# Side-chain replacements in a minibinder against a Bacillales MarR-type protein

The starting design was a 64-residue minibinder whose two helices lay against a largely helical surface of the target, an HTH marR-type domain-containing protein from Bacillales.

Target sequence: MHLLCKEMNTAFEAQLKTSFTKVEILYHIHHRQELSQLELQHLLVLDGAAVTRHLKRLEEEGLIIRGKKEQDKRVTYIRLTESGIRELQVLSEQRQAFQDKLLREFADEEIVSLTNVLQRMSTNVKNM

Starting design: MSDFELASIFADQAHILMFIAIAMDNDDLPPDSRRSKIRRKAERTAASLREAARMLIERAEAAQ

Folding the sequences together gives this model.
């Protein structure tokens, strides 16, 4: 992990008083309402053991529930509890303050331009 | 630059884009707002970079 990412993690965790990984997991579940553990492993690029440890902690905190569907008992699905939704909402003000520091003096079109450049590089790697 | 080095760079850039997406996340904004569209684009691009990083790692490991 390059110095910039380390500095951003440190600033995020100091500001929000929680790990970036925890917030990212809650974020992905929130916006998908439900996802499988395998989908989460793909989104985070973490091995199954690491994801299982994070999910166990979040479940112990009452922020998520895990279960299986009748039609496919091989797949573990994950949803936020009401407490998990509230946790993400309570962090909202702190996230806004972090955004104001991180994106200070950046225009929306600069963010769009950054994503477009990086998407093109990703596509080029896919075609290697 | 090796495939492992390039994968590490893509993983870091995906991490930065997820910081942006999480920072821009606001349930009070309409889903079709400009801010919500930028957030989703950052998230999708981060996912794409992470997939590319995985492909590079798999290629490097297969070559060993």
């Amino acid at each position: 992990m390059h110095l910039l990412c380390k500095e951003m993690n440190t600033a995020f965790e100091a500001q929000l008083k929680t790990s970036f990984t925890k917030v990212e997991i809650l974020y992905h579940i929130h916006h998908r309402q439900e996802l499988s553990q395998l989908e989460l492993q793909h989104l985070l690029v973490l091995d199954g053991a690491a994801v299982t440890r994070h999910l166990k902690r979040l479940e112990e905190e009452g922020l998520i529930i895990r279960g299986k569907k009748e039609q496919d008992k091989r797949v573990t699905y994950i949803r936020l509890t009401e407490s998990g939704i509230r946790e993400l909402q309570v962090l909202s003000e702190q996230r806004q303050a972090f955004q104001d520091k991180l994106l200070r003096e950046f225009a929306d079109e600069e963010i769009v331009s950054l994503t477009n450049v990086l998407q093109r590089m990703s596509t080029n790697v896919k075609n290697m | 630059m090796s495939d492992f080095e390039l994968a590490s760079i893509f993983a870091d850039q995906a991490h930065i884009l997820m910081f942006i997406a999480i920072a821009m996340d606001n349930d009070d904004l309409p889903p079709d707002s400009r801010r919500s569209k930028i957030r989703r684009k950052a998230e999708r691009t981060a996912a794409s970079l992470r997939e590319a990083a995985r492909m590079l790692i798999e290629r490097a490991e297969a070559a060993q």

Binder helix 1 set mostly hydrophobic side chains against target M8, F20, Y27 and L118. Helix 2 followed the target from D108 to K126 and also formed salt bridges with target E24 and R32. All structures and outcomes were computed predictions, and no binding was measured.

Mutant 1. Per the model, binding fell sharply relative to the starting design after the helix 2 replacements E43Y and S48T. Binder E43 had formed a salt bridge with target R32 and a hydrogen bond with Y27. Tyrosine hydrogen-bonded to target H28 and R32 but offered no negative charge. Threonine lost the serine's hydrogen bonds to target Q119 and S122, so either replacement could have been responsible.

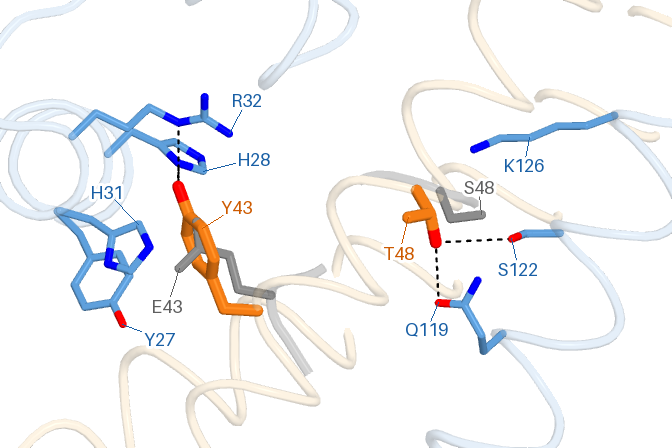
E43Y and S48T near target Y27, R32, Q119 and S122, with old side chains gray, new ones orange and target residues blue. Each close-up shows one of several predicted models, with close polar atoms joined by dashes; the discussion ignores those that don't recur across predictions.

Mutant 2. With T45Y and R50Y, the complex was predicted to form less readily than with the working design, still the starting sequence. Binder Y45 lacked the threonine's contact with target L118. Binder Y50 hydrogen-bonded to the backbone of target L44 and L46, but the arginine's salt bridge with target E24 was gone.

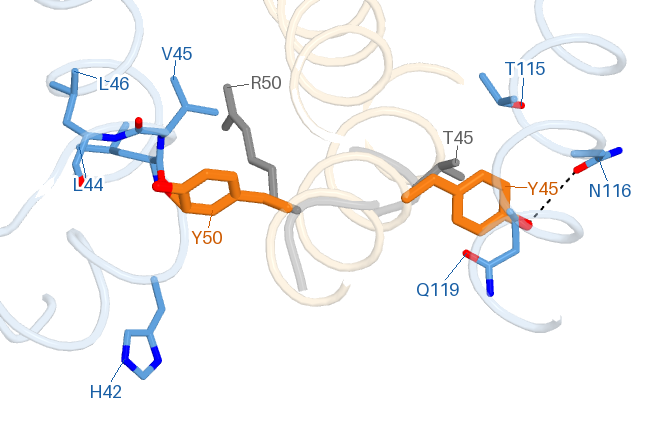
R50Y and T45Y with target L44, V45, L46, T115 and Q119.

Mutant 3. For I16V with A52L, the predicted outcome was a loss of affinity. In helix 1, binder I16 had nestled against target L4, C5 and M8, whereas the shorter valine reached only M8. In helix 2, L52 extended beyond target V125 to S122 and K126, while binder S48 lost a backbone hydrogen bond to S122. Thinner packing at 16 and crowding at 52 were both plausible causes.

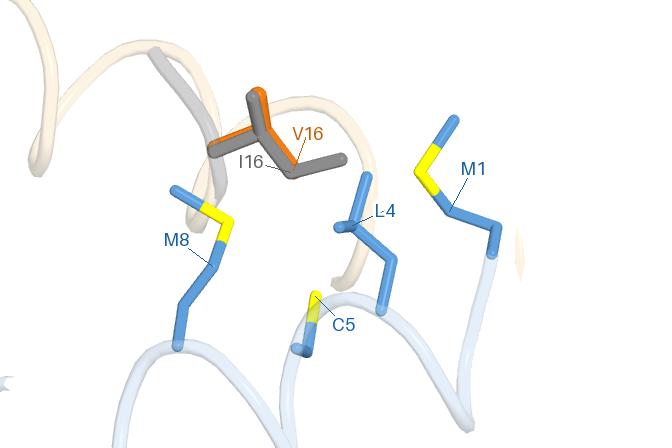
I16V beside target M1, L4, C5 and M8.

Mutant 4. R54A probably made no difference to binding, according to the prediction. The helix 2 arginine had rested on target H42 and hydrogen-bonded to its backbone. Alanine made no lasting contact, which suggested that these interactions contributed little. The replacement was not kept.

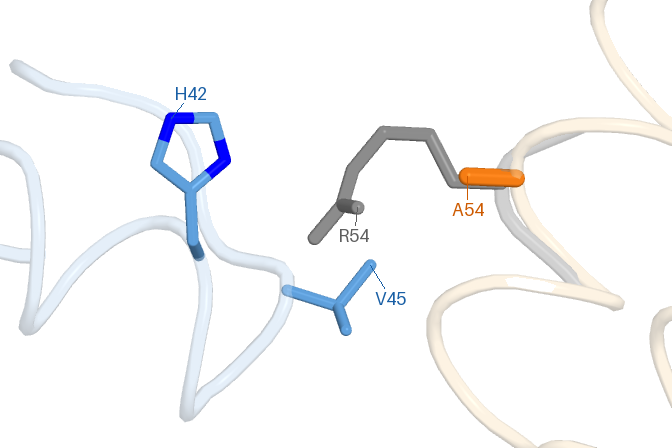
R54A with target H42 and V45.

Mutant 5. After M18Y, modelled binding dropped far below that of the working design. The helix 1 methionine had fitted among target F20, E24, Y27 and H28, and tyrosine retained only H28. A flexible chain apparently suited this site better than a bulky, rigid ring. Farther away, binder L17 lost contact with target L114.

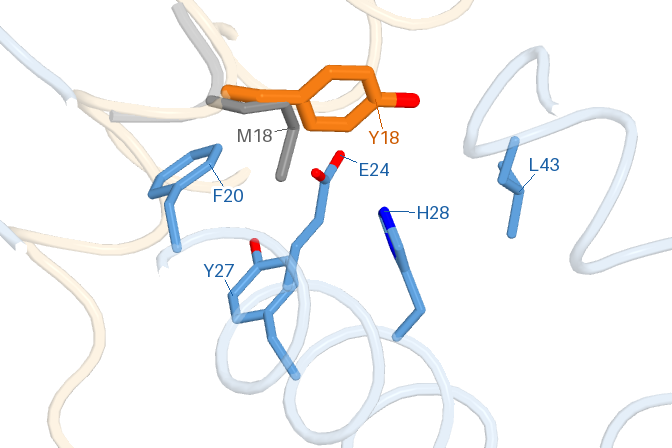
M18Y among target F20, E24, Y27 and H28.

Mutant 6. With D12I, the complex was predicted to form about as readily as before. Isoleucine gave up the aspartate's hydrogen bond to the backbone of target H2 but lay against H2 and C5. This part of helix 1 seemed not to require a charge, and the working design stayed unchanged.

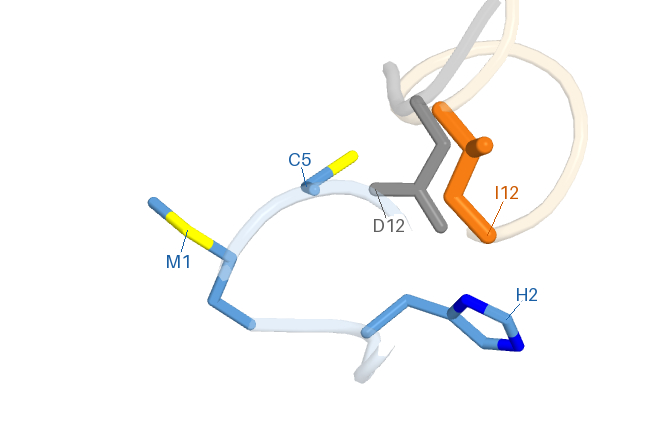
D12I beside target M1, H2 and C5.

Mutant 7. The prediction for E43H was a loss of affinity. Histidine preserved the hydrogen bond to target Y27 and the packing against Y27 and H28, but not the salt bridge with R32. As no other contact changed, this mutant pointed to the negative charge as the valuable feature of binder E43.

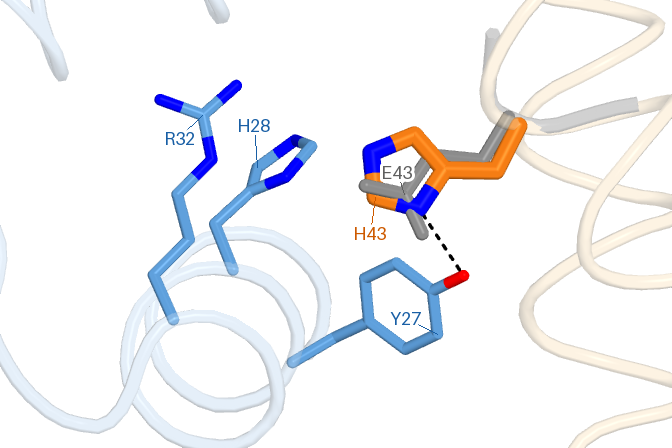
E43H with target Y27, H28 and R32.

Mutant 8. R35Y was expected to leave binding much as it was. In helix 2, the arginine's salt bridge with target D108 gave way to packing and a hydrogen bond between tyrosine and target Q99. Either the new contacts compensated or this salt bridge mattered little. The replacement was not carried forward.

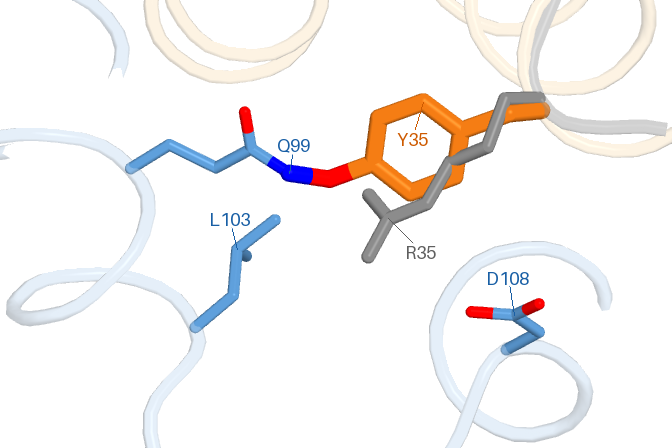
R35Y near target Q99, L103 and D108.

Mutant 9. Per the model, binding moved upward after F10L and R35Q, and this mutant became the working design. In helix 1, leucine kept the phenylalanine's hydrophobic partners, target M121 and V125. Binder Q35 lost the salt bridge with target D108 and only grazed Q96. Binder L6 newly reached target M128, and binder K41 reached target V112. The binder may have settled more closely, but neither replacement could be credited alone.

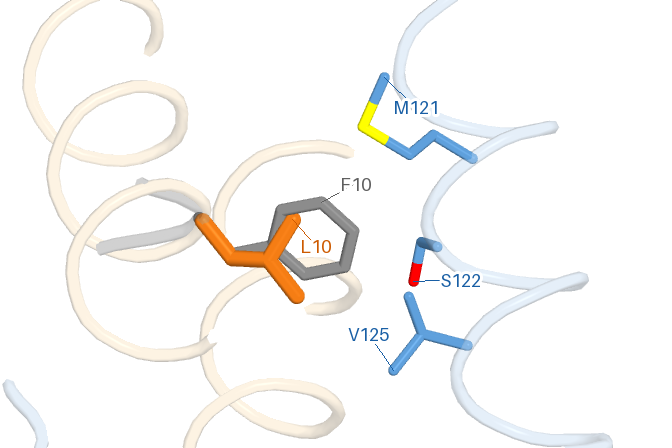
F10L beside target M121, S122 and V125.

Mutant 10. With R34L and L49P, the modelled complex formed less readily than that of the new working design. Binder L34 still touched target D108 but lost the arginine's salt bridges with D108 and E109. Binder P49 kept target S122 and lost L118. Proline lacks a backbone amide hydrogen, so it may also have strained helix 2.

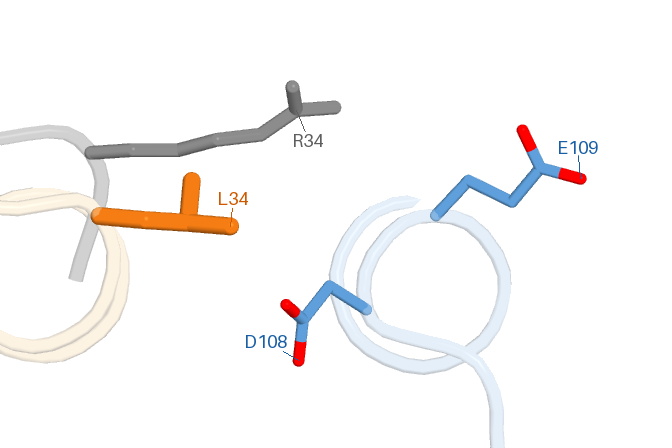
R34L with target D108 and E109.

Mutant 11. For R54V, the predicted outcome was essentially unchanged affinity, and the replacement was not kept. Valine exchanged the hydrogen bond to the backbone of target H42 for a nonpolar contact with V45. As with R54A, the arginine appeared dispensable.

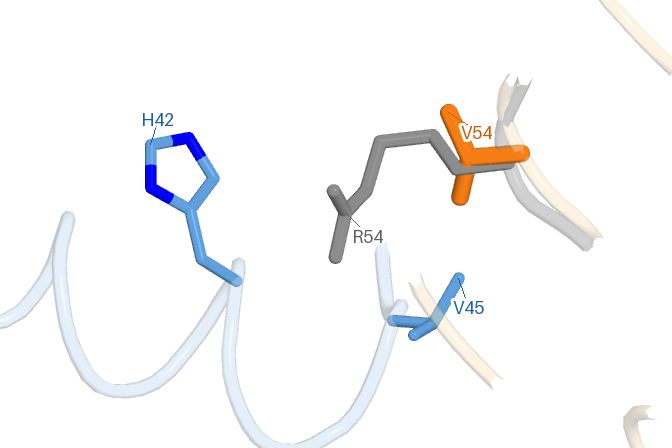
R54V near target H42 and V45.

Mutant 12. A23K with A42K probably impaired binding severely, judging by the model. Binder A23 had sat against target Q99, and binder A42 had brushed T115. In the altered pose, K23 only skimmed target Y27 and H31, and K42 did the same at I111 and T115. Binder I16 and L17 lost target L4 and L114, respectively. One or both sites may have lacked room for a long, charged side chain.

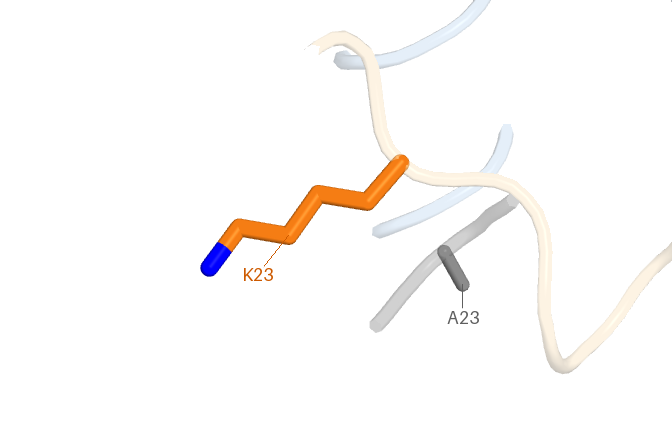
A23K, with the old binder laid onto the new pose and no target residue close enough to draw.

Mutant 13. After D12A, computed binding moved neither up nor down appreciably. Alanine lost the hydrogen bond to target H2 and the packing with H2 and C5, touching M1 instead. Together with D12I, this marked position 12 as tolerant. The working design kept its aspartate.

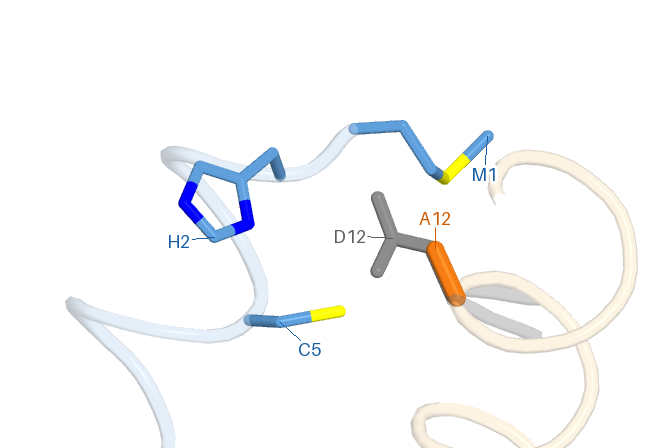
D12A with target M1, H2 and C5.

Mutant 14. With F19T, the complex was predicted to form more readily, and the replacement joined the working design. The helix 1 phenylalanine had contacted target M8, N9, F12, F20 and F98, of which threonine kept M8, F20 and F98. Binder I22 picked up target F12, and binder Q13 and I16 reached target M1. Removing the ring may have let the helix seat more comfortably.

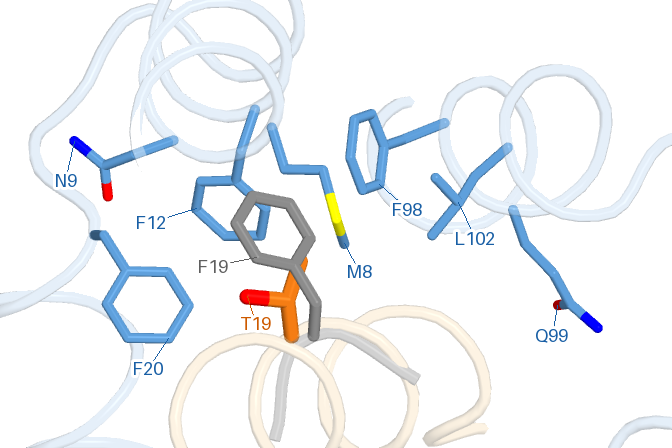
F19T among target M8, N9, F12, F20 and F98.

Mutant 15. For N26I with E43Y, the prediction was a loss of affinity relative to the updated working design. In the binder loop, isoleucine leaned on target Q96, which asparagine had scarcely reached. Binder Y43 again hydrogen-bonded to target H28 and R32 without a salt bridge, consistent with a need for the charge, although N26I was not tested alone.

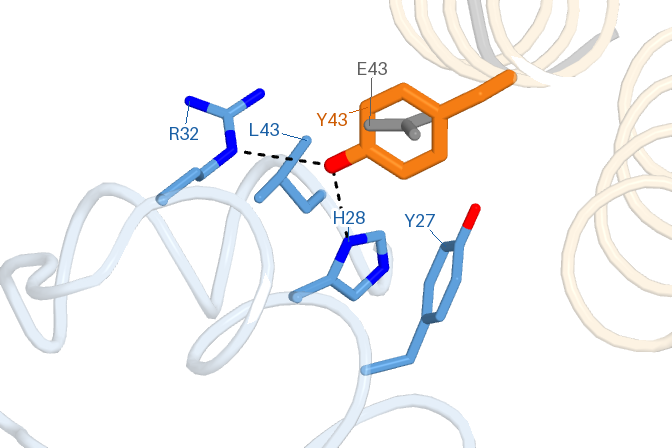
E43Y beside target Y27, H28 and R32.

Mutant 16. R39I with E43I was expected to impair binding. Both original helix 2 residues had hydrogen-bonded to target Y27, and E43 had paired with target R32. Binder I39 hardly reached Y27, while I43 lay against target Y27 and H31. Nonpolar contact seemed a poor substitute on this polar patch.

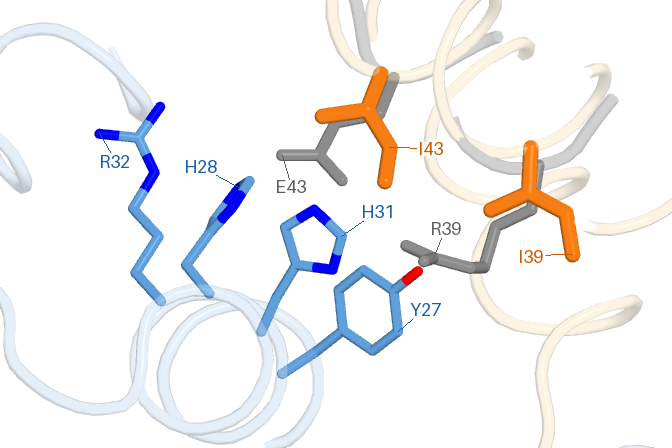
E43I and R39I with target Y27, H28, H31 and R32.

Mutant 17. Per the model, binding moved downward after I16A and A52L. Binder A16 kept target M8 but lost M1 and L4. Binder L52 added target S122 to its contacts, while binder L10 came away from target M121 and V125. As in mutant 3, shrinking position 16 could not be separated from enlarging position 52.

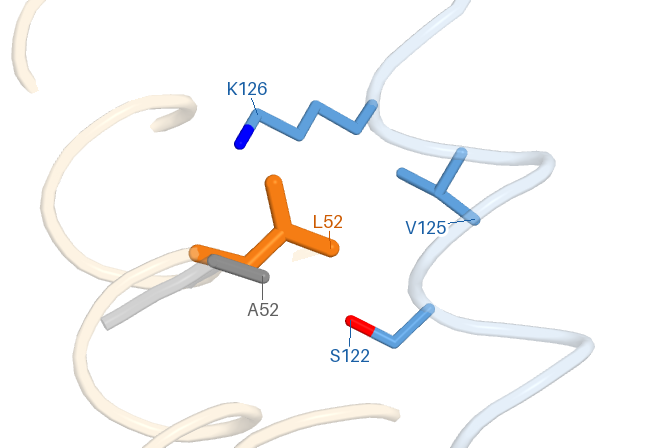
A52L beside target S122, V125 and K126.

The best design overall was mutant 14, carrying F10L, F19T and R35Q. It was predicted to bind far better than the starting design, and its interface was modelled with confidence.

Final design: MSDFELASILADQAHILMTIAIAMDNDDLPPDSRQSKIRRKAERTAASLREAARMLIERAEAAQ

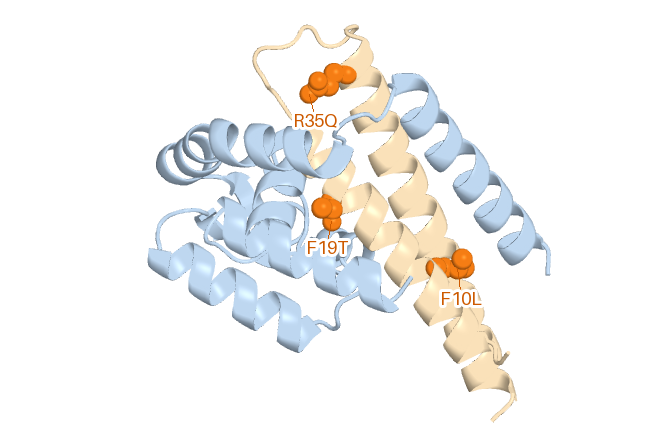
The final complex, with the target pale blue, the binder pale orange and the side chains from F10L, F19T and R35Q as orange spheres.

Against this target, the predictions favored a largely hydrophobic helix 1 face with side chains of moderate size. Binder L10 met target M121 and V125, I16 met M1, L4 and M8, and L17 met L114 and L118. Single replacements favored flexible methionine over tyrosine at 18 and small threonine over phenylalanine at 19. On helix 2, the clearest preference was for an acidic residue at 43, opposite target R32. Paired replacements gave less certain support for retaining binder R34, R39 and R50, which faced target D108, Y27 and E24, respectively, and for T45, S48 and L49 along the target's last helix.

The predictions disfavored aromatic rings at 18 and 19 and any tested substitute for E43. They also disfavored combinations that put lysines at 23 and 42, introduced proline at 49, or shortened 16 while enlarging 52. Binder positions 12, 35 and 54 tolerated varied chemistry and appeared the safest places to alter.